The binding site on the LysR substrate-binding domain-containing protein from Micrococcales posed a problem of shape and polarity. A binder had to cover a long helical surface, where alanines and other nonpolar residues mingle with charged ones, and reach a neighboring proline-containing loop. The starting design was a 63-residue minibinder with two helices.

Target sequence: MERRRTGAVLTEAGRAFLLHARTAMAQVKAAEREVADWRDHGMVTLRIGTFASAGARLLPRALAALGAGSRVRVELFEGEIWELESRLAEGELHCALLYDLGTDPGISGAEAANLREVVLEHEPFQVLLGQDHPAAGSGPVDLADLAADGWIRARNLLEAGERALMAGCGAAGFEPRTLLHSDDYGLIHAFVEAGVGVALVVPSAVDHRARVAMVPAAQDLGMRRVRFVSRLSPRPPVIDELERLLVAHSGGA

Starting binder: MKELAKELKEAKENFEKSFEKGLEEFIKKNNGEVSEEILEKFLKIFNEAAERFLKLIEEVEKS

The two are predicted to dock like this:
């Protein structure tokens, strides 16, 4: 059945071509959106994706410095990492702040041809304990000593911190007992401070006013990597300035 | 606006390179054994997308 072989079943080569075609069509859709924005507003609309903590810590200062009086409109979208990646690949966003594990692969495959990434931050995952917790000493904590503790865990099971926790606890020979799923650092600090739970954090997320201790683990928990990822095409020139500002304000240089 | 038109022209060139690269890889993985019918369908998609780019560039250049 010659006609069915080409139309009904995709080969590996056919799947690879369709991915390239989809990536190329995303460029057309992004260009159409950019012209529509210019038509509607008389200026460029820069569409930026972010995750919540980066949206609060990194982006406001960079956007303020991008400048009053510029002919650039900014639209922000806050979402889950997978959602931001999808919208970026489909051409809905010009750029996004993303995070993953430092050992994760960078941009790859057909999408890499149209994306640029710059690493802004690398931070080690560490354990957040109440100040009076027995393991809140000066040395690394063996995660096995925390097997009886309740953990505050990420809501998304594929989130970088959750993956780091599961790998670390697996290396220590146990599965973490869940107290709560939450990504709210205020709530995390409150439960940890009270001695009711423990959590995995990065240094920039710690509230130094709380009665907590951050300690490294004996197990290798890896690093959180924060990246600025942007489309190469179409690429409004303002993206280069935003990238420069983010690099300058992140302290990575 | 001259900068937007230049940006769109560069985007069109990048789209064309990406599509040509993808087609070349597809042909190589099939040892050059791609039916004319399949090739014509893919080229039709390419030409329609290229026309959309050209219309955008013309619109911006006229303003």
């Amino acid at each position: 059945m010659e006609r069915r072989r080409t139309g009904a079943v995709l080969t590996e080569a056919g799947r690879a071509f369709l991915l390239h075609a989809r990536t190329a069509m995303a460029q057309v859709k992004a260009a159409e959106r950019e012209v529509a924005d210019w038509r509607d507003h008389g200026m460029v609309t820069l569409r930026i994706g972010t995750f919540a903590s980066a949206g609060a810590r990194l982006l406001p200062r960079a956007l303020a410095a991008l400048g009053a009086g510029s002919r650039v409109r900014v639209e922000l979208f806050e979402g889950e990492i997978w959602e931001l990646e999808s919208r970026l690949a489909e051409g809905e966003l010009h750029c996004a702040l993303l995070y993953d594990l430092g050992t994760d692969p960078g941009i790859s495959g057909a999408e890499a041809a149209n994306l640029r990434e710059v690493v802004l931050e690398h931070e080690p995952f560490q354990v957040l304990l109440g100040q009076d917790h027995p393991a809140a000493g000066s040395g690394p904590v063996d995660l096995a000593d925390l097997a009886a503790d309740g953990w505050i865990r990420a809501r998304n099971l594929l989130e970088a911190g959750e993956r780091a926790l599961m790998a670390g606890c697996g290396a220590a020979g146990f599965e973490p007992r869940t107290l709560l799923h939450s990504d709210d650092y205020g709530l995390i600090h409150a439960f940890v401070e009270a001695g009711v739970g423990v959590a995995l954090v990065v240094p920039s997320a710690v509230d130094h006013r709380a009665r907590v201790a951050m300690v490294p683990a004996a197990q290798d928990l890896g690093m959180r990597r924060v990246r600025f990822v942007s489309r190469l095409s179409p690429r409004p020139p303002v993206i280069d300035e935003l990238e420069r500002l983010l690099v300058a304000h992140s302290g990575g240089a | 606006m001259k900068e937007l038109a230049k940006e769109l022209k560069e985007a069109k060139e990048n789209f064309e390179k990406s599509f040509e690269k993808g087609l070349e890889e597809f042909i190589k993985k099939n040892n050059g054994e791609v039916s004319e019918e399949i090739l014509e369908k893919f080229l039709k998609i390419f030409n329609e997308a290229a026309e959309r780019f050209l219309k955008l560039i013309e619109e911006v250049e006229k303003s």

All structures and binding effects described here were computed, not measured. Each mutant was compared with the baseline, the best design up to that point.

## Mutant 1: F15V

F15V, in the binder's first helix, strengthened the modelled interaction. Phenylalanine had touched target A24 and V28 and made a backbone hydrogen bond to Q27. Valine packed against A24 and Q27, suggesting that a compact side chain suited this spot. It entered the baseline.

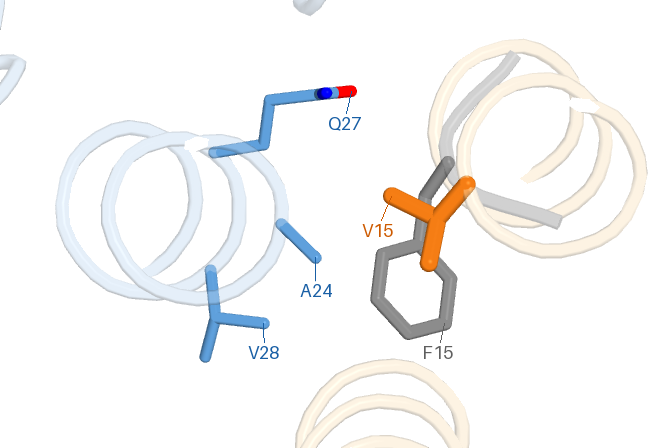
F15V beside target A24, Q27 and V28, with the old side chain gray, the new one orange and target residues blue. Here and below, any dashes link polar atoms that lie close in one sampled model; only those that persist from model to model count as bonds in the text.

## Mutant 2: K29L and A49G

The predicted effect of K29L with A49G was negative. Leucine improved contact with target A13, while position 49 still only grazed target M25 and V28. Glycine may have destabilized the second helix, but the substitutions were not tested separately.

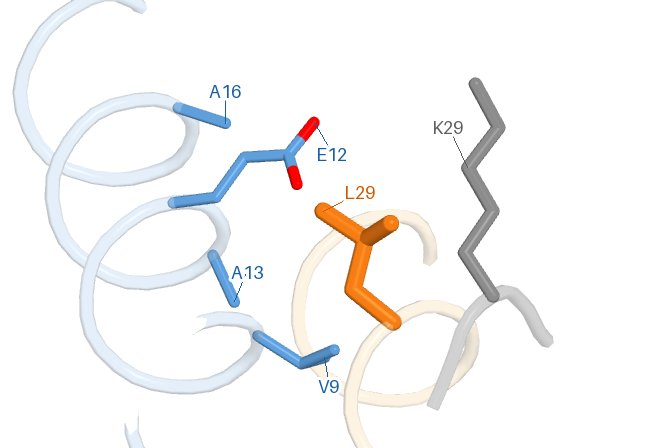
K29L near target V9, E12, A13 and A16.

## Mutant 3: N14D

With N14D, the modelled interaction weakened. Asparagine had rested against target S233, whereas the mutant could not be placed reliably. Aspartate adds a negative charge and removes a hydrogen-bond donor, either of which might have mattered.

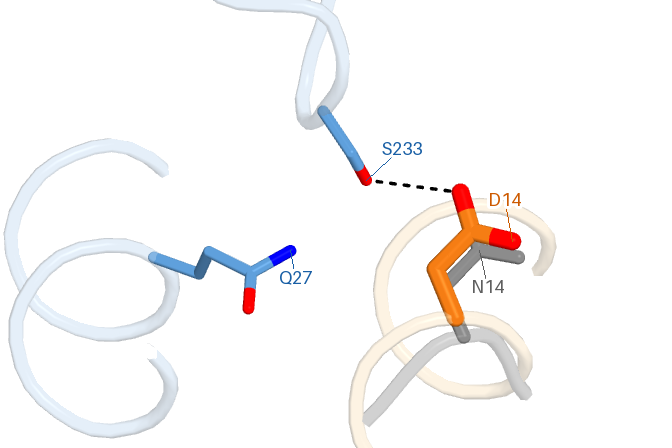
N14D with target Q27 and S233.

## Mutant 4: A11L

A11L had a strongly negative predicted effect. Alanine had fitted against P234 in the target loop, and leucine left the binding geometry uncertain, probably because it needed more room.

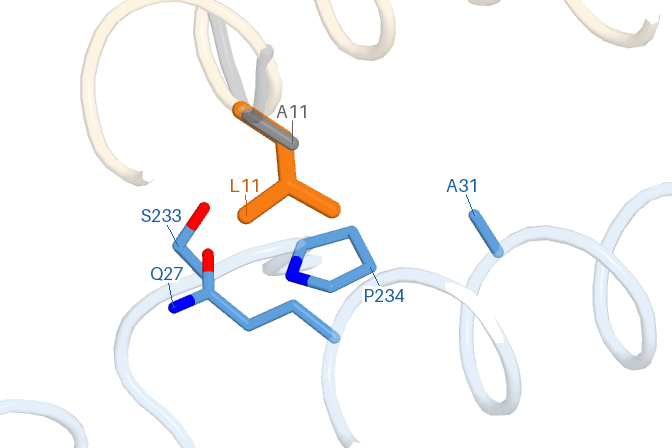
A11L, overlaid on the earlier pose, among target Q27, A31, S233 and P234.

## Mutant 5: F53L

F53L, in the second helix, had a positive predicted effect. Phenylalanine had covered target Q27, V28 and A31, while leucine retained only V28. Elsewhere, binder K29 gained a salt bridge to target E12, but binder E7 and A11 lost contacts with the loop. The benefit may have come from this redistribution. L53 was carried forward.

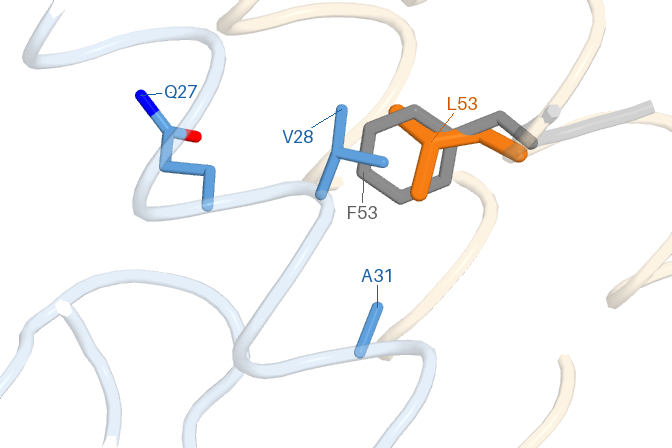
F53L facing target Q27, V28 and A31.

## Mutant 6: E25Y and L56T

Together, E25Y and L56T made the modelled interaction much weaker, with no dependable pose. Binder E25 had hydrogen-bonded to target H20, and L56 had packed against target A31, E32 and V35. Bulky tyrosine or short, polar threonine could each have disrupted its site.

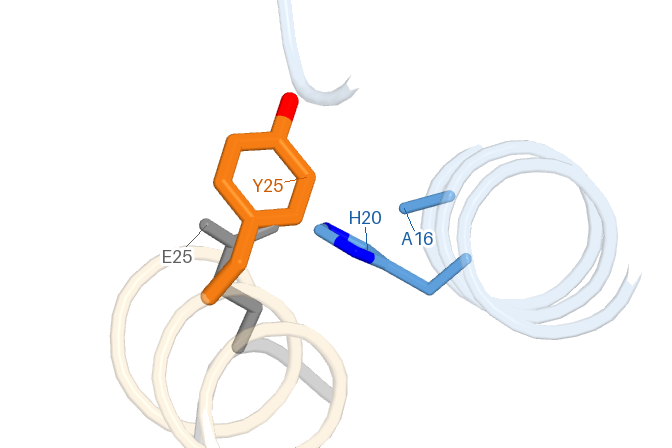
E25Y beside target A16 and H20.

## Mutant 7: E7I and V15F

For E7I with V15F, the predicted effect was sharply negative, and the binder's placement became unclear. Binder E7 had touched target R235 and P236, close to the like-charged E34, and V15 had contacted target A24 and Q27. Restoring phenylalanine reversed an earlier gain, but its share of this loss was unknown.

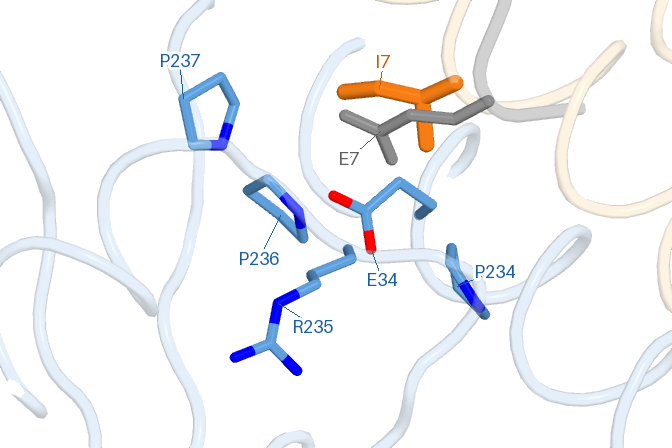
E7I near target E34 and P234 through P237.

## Mutant 8: F42H

The modelled interaction grew weaker with F42H. Both rings packed against target F17, although histidine is more polar. Contacts shifted elsewhere, with binder K29 losing its packing on target E12 and A16, but no clear cause emerged.

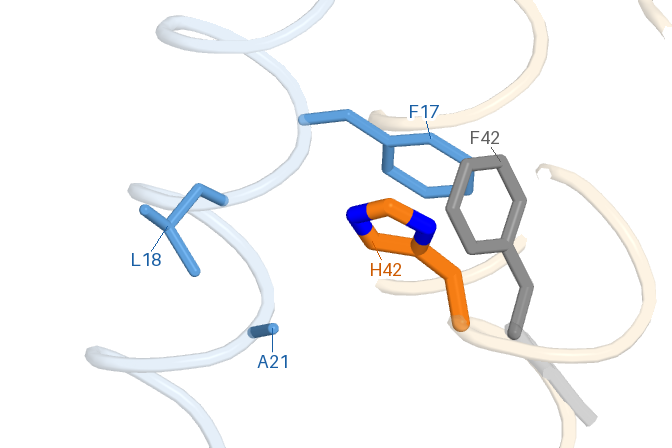
F42H with target F17, L18 and A21.

## Mutant 9: V15H

V15H greatly weakened the modelled interaction. Histidine scarcely reached target A24 and Q27, where valine had packed. Some loop contacts returned, but binder N14 lost a hydrogen bond to target S233, and binder K29 lost its salt bridge. A polar ring seemed a poor match here.

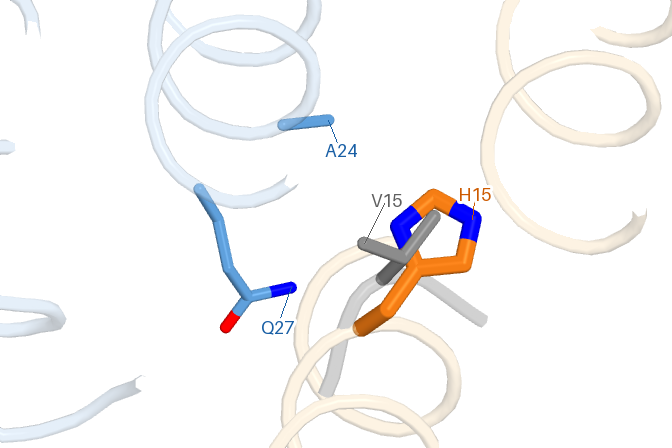
V15H opposite target A24 and Q27.

## Mutant 10: S18T, K41M, I45L and L53F

Combining S18T, K41M, I45L and L53F gave a positive predicted effect. Threonine, one methyl group larger than serine, turned a glancing contact into packing against target H20, T23 and A24. Methionine reached target F17 and L18, a nonpolar patch that lysine had not steadily engaged. Position 45 stayed peripheral, while F53 regained target A31.

Binder E7 and A11 also recovered their loop contacts, although binder N14 and E25 each lost a hydrogen bond. Broader nonpolar coverage plausibly explained the gain, without singling out any substitution. All four joined the baseline.

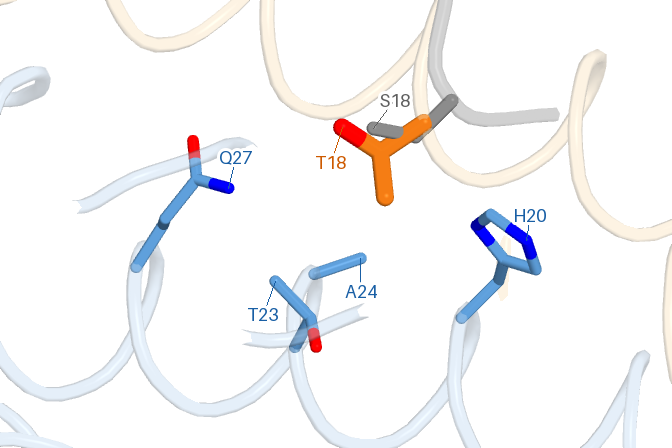
S18T among target H20, T23, A24 and Q27.

## Mutant 11: V15H, F19L, G22A and F26M

The set V15H, F19L, G22A and F26M was strongly negative in its predicted effect. Histidine hydrogen-bonded to the backbone of target A24, and the new alanine packed against target F17 and H20. However, position 19 lost target M25, and position 26 lost target A13 and G14. V15H, already unfavorable alone, was a likely contributor.

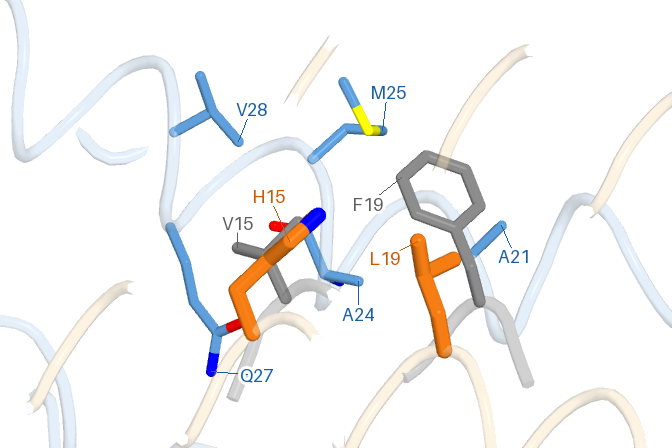
V15H and F19L along target A21, A24, M25, Q27 and V28.

## Mutant 12: E7V and F26H

A stronger modelled interaction followed from E7V with F26H. Valine gave up a hydrogen bond to the backbone of target R235, but kept packing on P234 and R235 and removed a negative charge near E34. Histidine covered less surface than phenylalanine, yet hydrogen-bonded to the backbone of target A13. Either the reduced repulsion or the new bond could have helped, and both substitutions were kept.

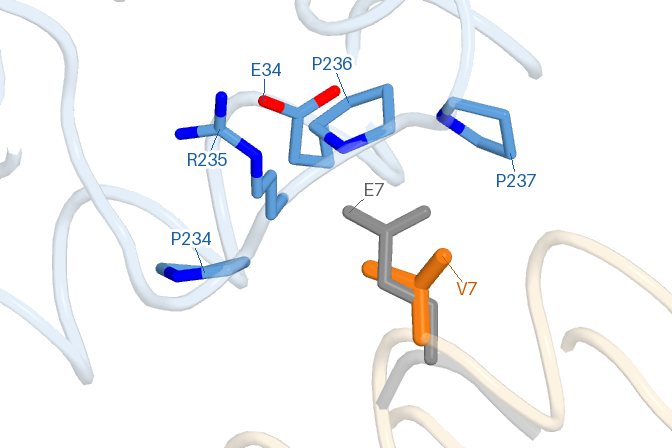
E7V beside target E34 and P234 through P237.

## Mutant 13: F42H

On the new baseline, F42H was essentially neutral in its predicted effect. Histidine preserved the contact with target F17, though binder F19 lost its own. The earlier penalty therefore seemed to depend on the surrounding sequence. F42 was retained.

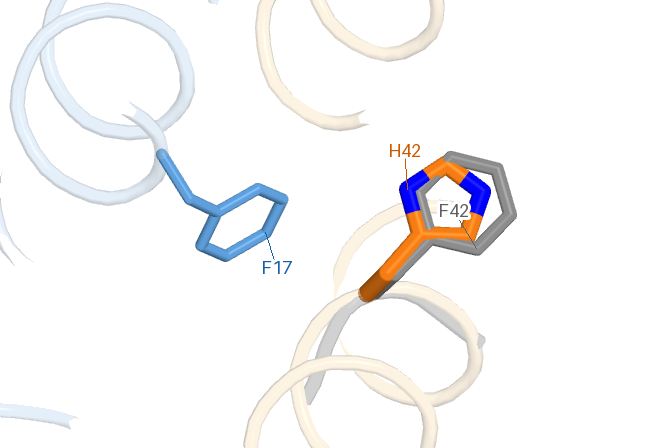
F42H against target F17.

## Mutant 14: A11R, F19V, K21Y and L45A

The modelled interaction became far weaker with A11R, F19V, K21Y and L45A, and no reliable pose emerged. Arginine may have crowded target P234, echoing A11L, while valine could hardly replace a ring spanning target F17, A21, A24 and M25. Binder K21 had touched target H20, and L45 had made little contact. The individual costs remained unresolved.

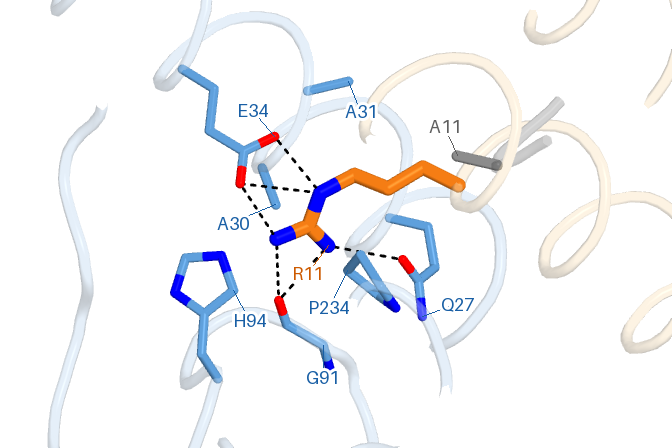
A11R with nearby target residues, including Q27, A31, E34 and P234.

## Mutant 15: V15P, G22H, N30R and F42Y

V15P, G22H, N30R and F42Y produced a large negative predicted effect and an uncertain pose. Proline, which lacks a backbone NH, may have distorted the first helix where valine had met target Q27 and V28. The other substitutions added bulk near target A13, F17 and H20, and could also have contributed.

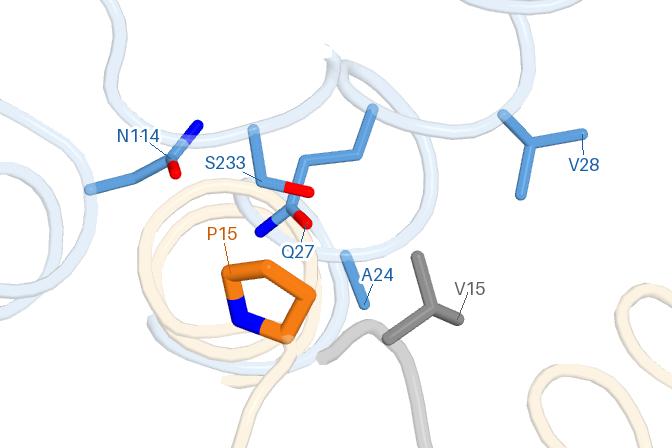
V15P, overlaid on the earlier pose, near target A24, Q27, V28, N114 and S233.

## Mutant 16: V15F, T18F, H26Y and K29L

With V15F, T18F, H26Y and K29L, the predicted effect was negative. The larger rings reached further, position 18 to target A113 and N114 and position 26 to target M1. However, leucine could not keep the salt bridge to target E12, and binder F19 lost target A21 and M25. The new contacts apparently did not compensate.

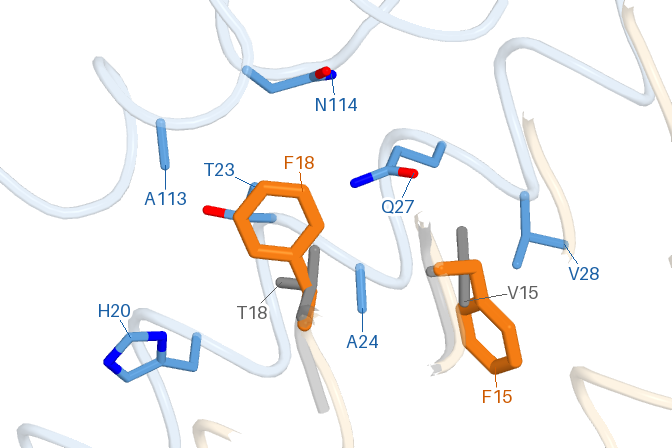
T18F and V15F near target H20, T23, A24, Q27, V28, A113 and N114.

## Mutant 17: N14S and F42H

N14S with F42H left the modelled interaction about the same. Serine kept asparagine's hydrogen bond to target Q27 but lost contact with S233, and histidine again packed against target F17. Position 14 thus appeared to tolerate another small, neutral, polar residue. The baseline was unchanged.

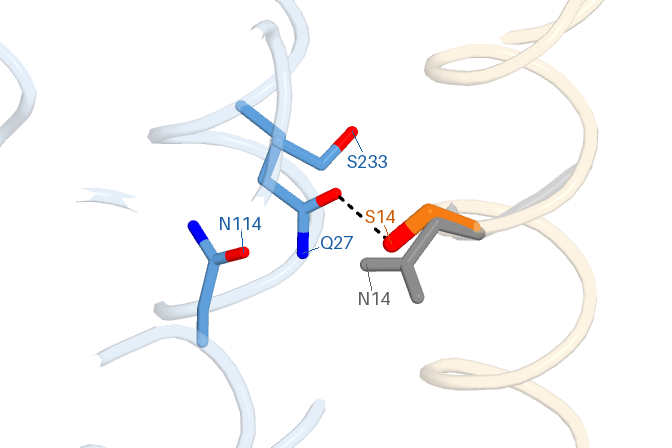
N14S with target Q27, N114 and S233.

## The resulting design

Mutant 12 was the best overall, with a confidently predicted interface and a far stronger modelled interaction than the starting design. It carried E7V, F15V, S18T, F26H, K41M and I45L.

Final binder: MKELAKVLKEAKENVEKTFEKGLEEHIKKNNGEVSEEILEMFLKLFNEAAERFLKLIEEVEKS

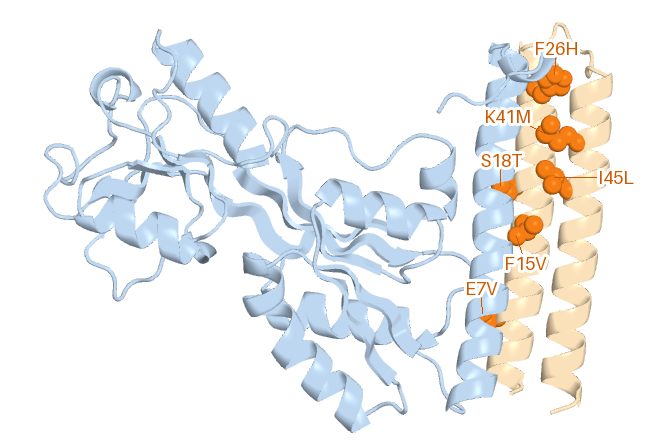
The final complex, with the target pale blue, the binder pale orange and side chains that differ from the start as orange spheres.

The predictions favored compact binder residues near the target loop and the middle of the helical site: alanine at 11, valine at 15 and a neutral hydrogen-bonding side chain at 14. They disfavored bulk at 11, aspartate at 14, and rings or proline at 15, although proline was never tested alone.

Larger nonpolar residues at binder positions 19, 41, 53 and 56 covered the target from F17 to V35, with leucine or phenylalanine workable at 53. Valine at 7, threonine at 18, histidine at 26 and methionine at 41 were favored only as parts of combinations. Around this core, the preferred model paired binder K29, R52 and E59 with target E12, E32 and R39, and avoided placing an acidic residue at position 7 beside target E34.